Engineer: The target is the phosphocarrier protein HPr from Bacillota.

Target sequence: MVRATVKVKNKVGLHARPAALFVQEAMKYPCKITVESDGKRADAKSILQVLALGVKCGQEISIITEGENENTALQKLVSLVENGLEGA

Starting binder: SIREKFEILEKLADEVMLKGIDVKKLEKAVKRFRDMVKDSNPKIADLAERLLDLIKKLAKTDDEDEIDEIFEEMAQIFQKLEEEIEKYEAANN

The two are predicted to dock like this:
């Protein structure tokens, strides 16, 4: 199990297309992936749960990965958030 | 149970939001859920009705920005449903 904390910097936060991009990337990995923010937890592979976190620009999230490819999954998801969750 | 049926709705909604498939399947499931609870919990039934309205709107639009707004509204309703189901479960223990 590995964990990292990263600030969401894109204008809309973890919502709309940025949230879908994050979830779609998380679904590529076999490990369990959890997102925590402000005392709430979400399954990173459920867009409904990720949207329900209500993460806005400037807020921090913790990404927790556990299982097969946990380090690769964490590194990729952190990179996506740090790069502003852009559709490229 | 009401909790189990709600979890099925969540999975179907995830499939619609991520894959763009089975919108009619989600609509039918939400209708059944609403009808199951409408006499016992009108508040949950009202939230399910609002969700149905959003699903029907989703089926009629190709505008990506409107689709994003509908998904955000659906997520808010699912959060409210979760809260109301927790209250229902607490009251019946």

Analyst: All structures and outcomes here are computed, with each predicted complex judged at its interface, and none is measured.

Engineer: What do Glu49Gln and Gln79His do to the starting binder?

Analyst: Predicted affinity stays about level, so the start remains the running best. Binder position 49, in helix 3, has no lasting target contact either way. In helix 4, Gln79 only grazes the target's Ala52 and histidine loses that touch, so little seems to be at stake.

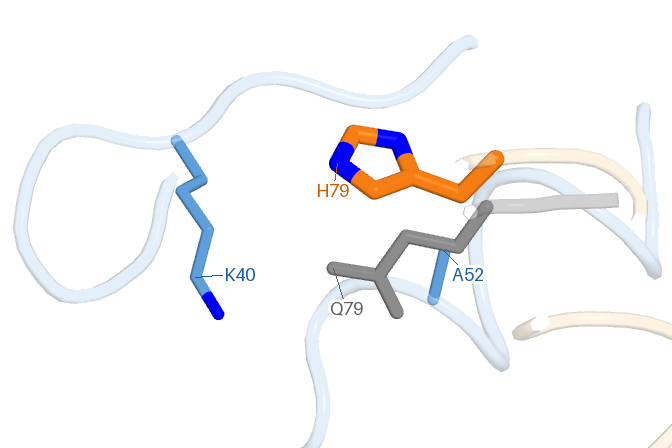
Gln79His near target Lys40 and Ala52, with the old side chain gray, the new one orange and target residues blue. Here and below, any dashes link polar atoms that lie close in one sampled model; the description keeps to bonds found in a majority of the models.

Engineer: And Met17Ile with Phe71Tyr?

Analyst: Computed binding goes up, making this the running best. In helix 1, Ile17 rests on the target's Ile47 and Leu48, as methionine did. In helix 4, Tyr71 just brushes target Leu51, like phenylalanine before it. Binder Asp14 also gains contact with target Ile47, and binder Leu18 with target Ala20. Helix 1 may sit more snugly, but neither change can be credited alone.

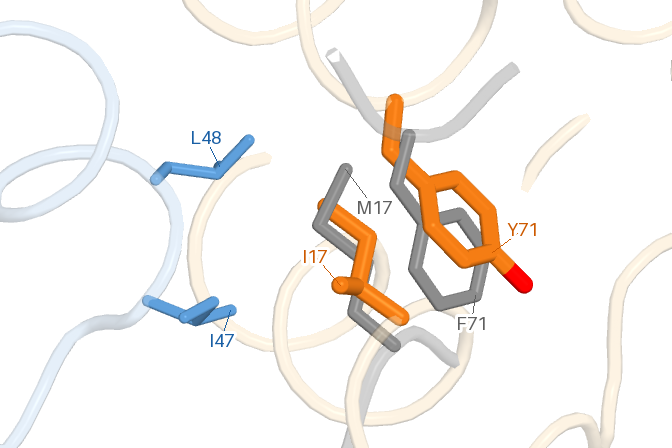
Met17Ile and Phe71Tyr, with target Ile47 and Leu48.

Engineer: How about Glu72Gln, in helix 4?

Analyst: Predicted affinity hardly moves, and glutamate stays. Both side chains hydrogen-bond to the target's His15 and lie against it, which suggests the charge is dispensable. Glutamine adds packing and a backbone hydrogen bond at target Leu51, which binder Ile17 now reaches too, without evident benefit.

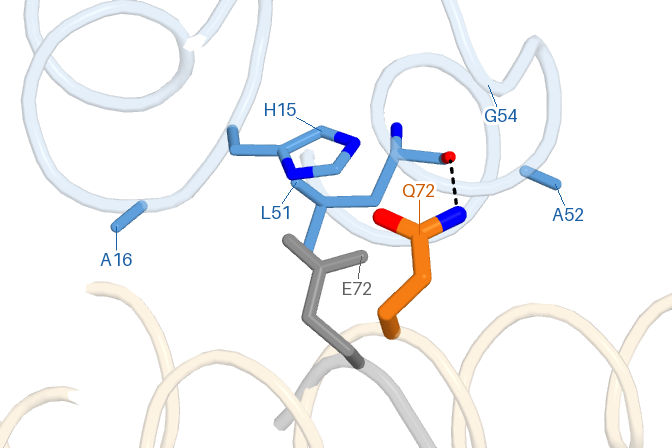
Glu72Gln, with target residues including His15, Ala16 and Leu51.

Engineer: What happens with Tyr71Trp?

Analyst: Predicted affinity rises sharply, and this variant becomes the running best. Tyrosine only skimmed the target's Leu51, whereas tryptophan lies against target Ala16 and Arg17. Its broad ring plausibly covers the small alanine and the arginine's long side chain. Meanwhile, binder Glu10 gains a hydrogen bond to target Gln49, and binder Ala13 loses contact with target Leu48.

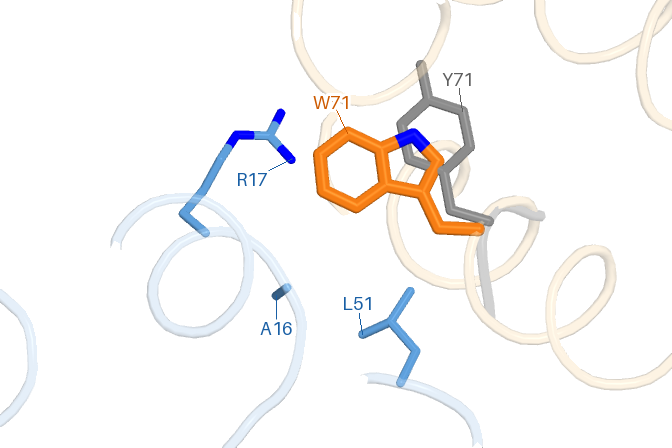
Tyr71Trp, with target Ala16, Arg17 and Leu51.

Engineer: What about Val30Ala, in helix 2?

Analyst: Computed binding goes down, so valine is kept. Neither residue has a stable target contact, yet binder Glu10 loses its hydrogen bond to target Gln49. A smaller side chain might loosen the binder's own packing, though the contacts don't establish that.

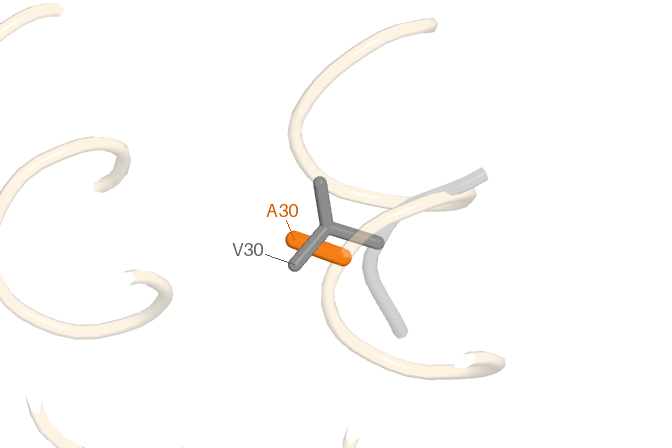
Val30Ala, with no target residue close enough to draw.

Engineer: And Glu10Lys, in helix 1?

Analyst: Predicted affinity falls steeply, and the change is dropped. Glutamate hydrogen-bonds to the target's Gln49, while lysine merely grazes target Leu48. Lysine reverses the charge and cannot accept a hydrogen bond, which probably makes it a poor substitute. Binder Ala13 regains contact with Leu48, but that doesn't compensate.

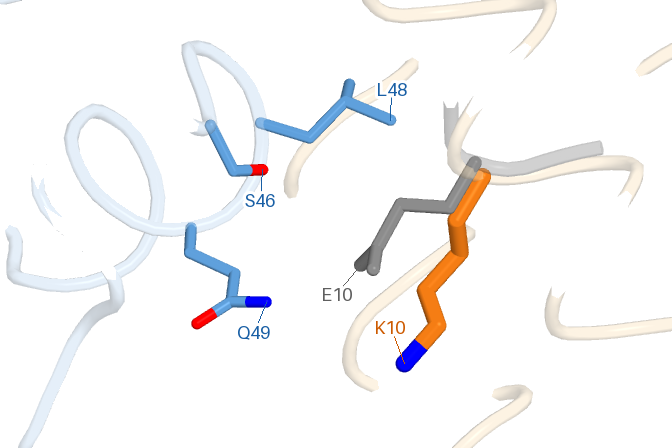
Glu10Lys, with target Ser46, Leu48 and Gln49.

Engineer: What does Lys5Gly do?

Analyst: Computed binding is essentially unchanged, and the running best stands. This helix 1 position makes no persistent target contact with either residue, which may be why even glycine is tolerated.

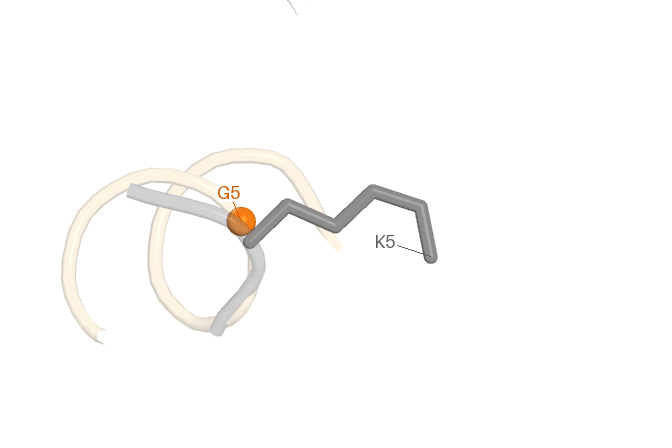
Lys5Gly, with no target residue within drawing range.

Engineer: How does Glu10Gln fare together with Asp14Asn?

Analyst: Predicted affinity falls, so both acids stay. Gln10 loses the hydrogen bond to target Gln49 and only brushes target Leu48. Also in helix 1, Asn14 keeps aspartate's packing and backbone hydrogen bonds with target Ile47 and Leu48, but loses both the hydrogen bond and the packing at target Ser46. Carboxylates may be better acceptors here than neutral amides, though this variant can't apportion the loss.

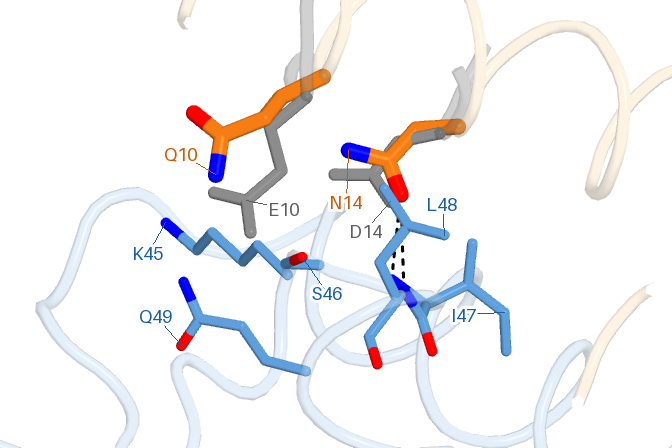
Asp14Asn and Glu10Gln, with target Lys45, Ser46, Ile47, Leu48 and Gln49.

Engineer: And Glu10Lys paired with Ile85Val?

Analyst: Computed binding goes down a long way, and neither change is kept. Lys10 again trades the bond to target Gln49 for a glancing touch on target Leu48, where binder Ala13 returns. Position 85, in helix 4, has no regular target contact before or after. Since Glu10Lys alone causes a large drop, it is the likely reason.

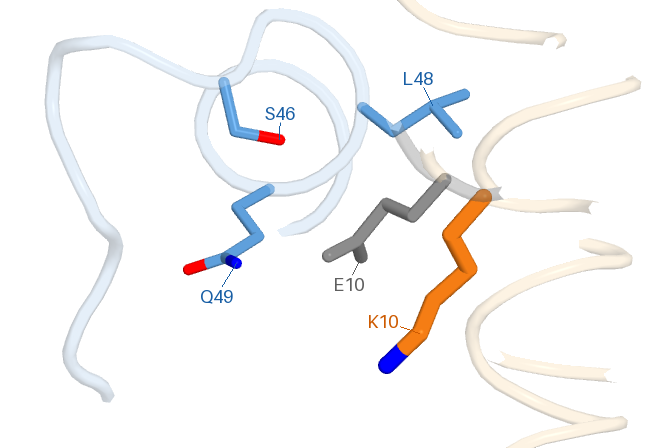
Glu10Lys beside target Ser46, Leu48 and Gln49.

Engineer: What about Glu64Phe with Phe78Asn, both in helix 4?

Analyst: Predicted affinity falls heavily, leaving the running best in place. Beforehand, Glu64 lightly touches the target's Arg17 and Phe78 rests on target Leu48. The variant has no reliably predicted placement, so its contacts can't be read. Losing an acid near arginine or a nonpolar ring against leucine could each matter.

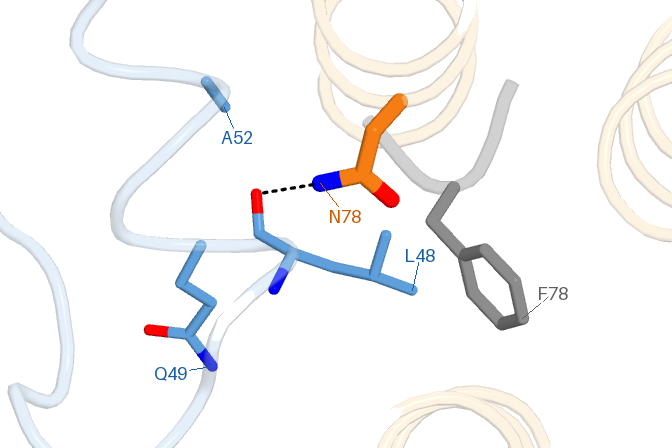
Phe78Asn, with target Leu48, Gln49 and Ala52.

Engineer: And Ile85Val by itself?

Analyst: Computed binding holds about steady, and isoleucine stays. Neither side chain settles against the target, which supports lysine as the cause of the earlier pair's drop.

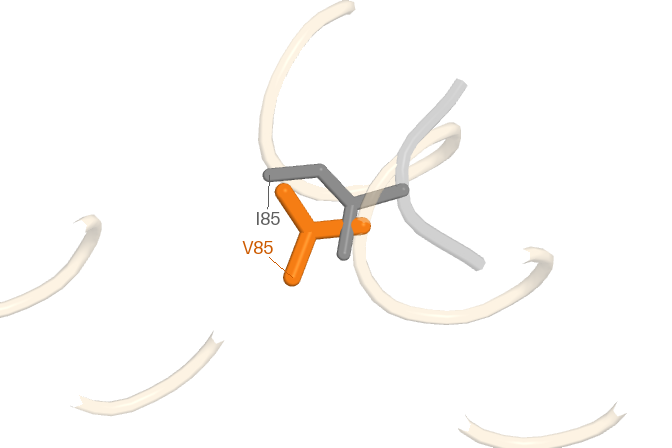
Ile85Val, with no target residue near enough to show.

Engineer: What comes of Asp14Gln?

Analyst: Predicted affinity falls, so aspartate remains. Glutamine hydrogen-bonds to the backbone of target Lys45 and Ile47 and still leans on Ile47, but gives up aspartate's contacts with target Ser46 and Leu48. Binder Ile17 also loses Leu48, and binder Glu10 moves from target Gln49 onto Leu48. As asparagine lost Ser46 too, a short carboxylate seems best suited to that hydroxyl and the adjoining backbone NH groups.

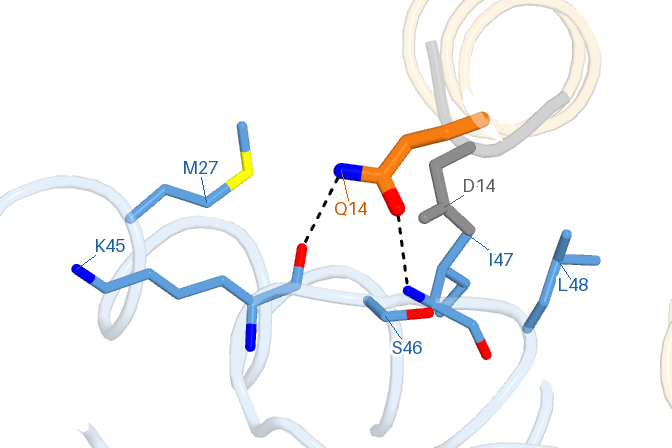
Asp14Gln, with target residues including Lys45, Ser46, Ile47 and Leu48.

Engineer: How about Trp71Arg with Phe78Val?

Analyst: Computed binding goes down sharply, and both aromatics are retained. Arg71 holds no target contact where tryptophan covered Ala16 and Arg17, and its charge may be unwelcome near that arginine. Val78 still meets target Leu48, as phenylalanine did, while binder Glu10 loses its bond to target Gln49. The contacts point toward position 71, but the changes aren't separated.

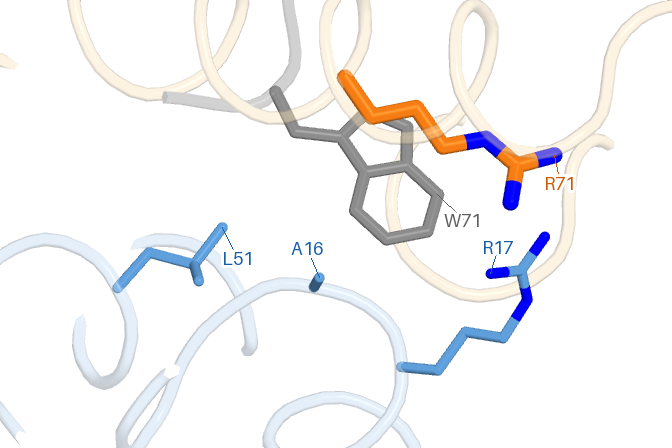
Trp71Arg, with target Ala16, Arg17 and Leu51.

Engineer: And Glu72Pro?

Analyst: There is a large fall in predicted affinity, so glutamate stays. Proline loses the hydrogen bond and packing with target His15, and the bond from binder Glu10 to target Gln49 goes too. Unlike the tolerated glutamine, proline has no polar side chain, and it probably distorts helix 4 as well.

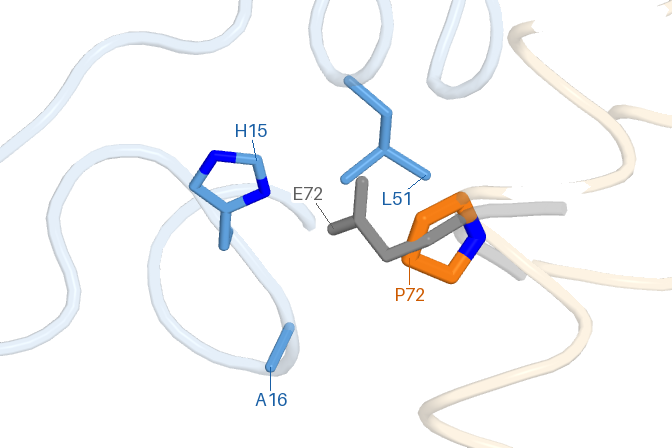
Glu72Pro, with target His15, Ala16 and Leu51.

Engineer: What does Asp53Asn do, in helix 3?

Analyst: Computed binding barely shifts, and the running best carries on. Neither residue engages the target consistently, so this charge appears to matter little.

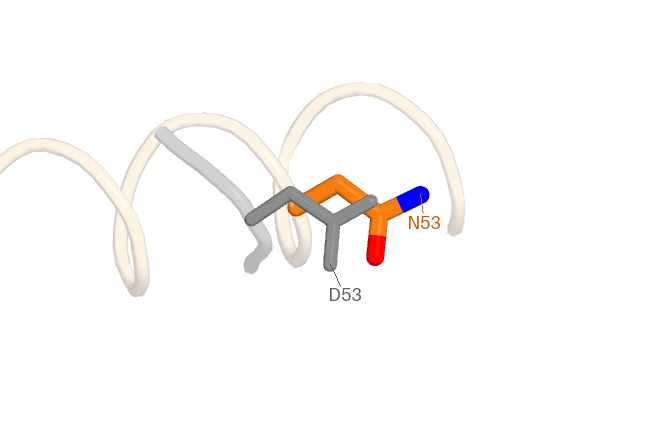
Asp53Asn, with no target residue close enough to appear.

Engineer: And Asp68Val, in helix 4?

Analyst: Predicted affinity rises, giving a new running best. Both residues sit against the target's Ala16, but nonpolar valine is probably a better partner for its methyl group. Binder Glu64 also recovers the salt bridge with target Arg17 that it had in the starting design.

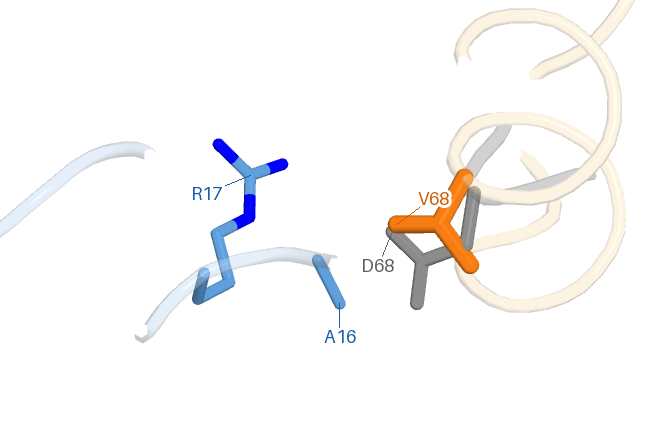
Asp68Val, with target Ala16 and Arg17.

Engineer: Which design is best overall?

Analyst: That last variant, which differs from the start by Met17Ile, Asp68Val and Phe71Trp, the tryptophan arriving by way of tyrosine. Its predicted affinity is far above the start's, and its interface is modelled with confidence.

Final binder: SIREKFEILEKLADEVILKGIDVKKLEKAVKRFRDMVKDSNPKIADLAERLLDLIKKLAKTDDEDEIVEIWEEMAQIFQKLEEEIEKYEAANN

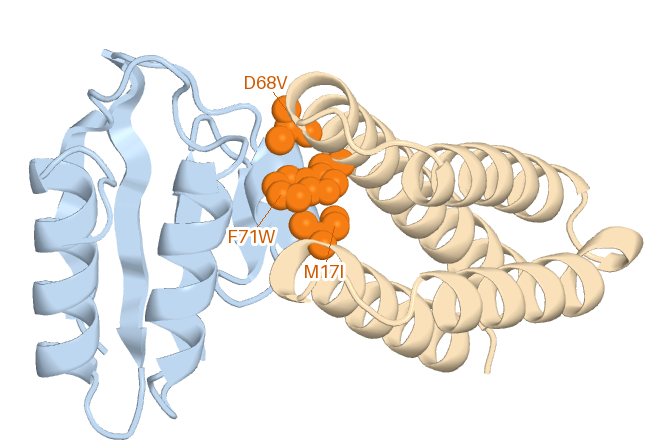
The whole final complex, with the target pale blue, the binder pale orange and side chains that differ from the start as orange spheres.

Engineer: So what does this target want from a binder?

Analyst: The predictions favor an interface carried by helices 1 and 4. On helix 1, they favor Glu10 bonding to target Gln49, and the short acid Asp14 bonding to target Ser46 and the backbone of Ile47 and Leu48. Nonpolar Ile17 covers those same two target side chains, while Leu18 reaches target Ala20, Val23, Gln24 and Ile47.

On helix 4, they favor the large aromatic Trp71 over target Ala16 and Arg17, with nonpolar Val68 beside Ala16. Position 72 takes a hydrogen-bonding partner for target His15, either glutamate or glutamine. Glu64 pairs with target Arg17, Phe78 rests on target Leu48, and Ala75 fits against target Leu48, Leu51 and Ala52, though none of these is varied alone.

The predictions argue against lysine at binder position 10, glutamine at 14, proline at 72 and alanine at 30, even though that last site is off the interface. They also disfavor the pairs Glu10Gln with Asp14Asn, Glu64Phe with Phe78Asn, and Trp71Arg with Phe78Val. The changes tried at binder positions 5, 49, 53, 79 and 85 make little difference to computed binding.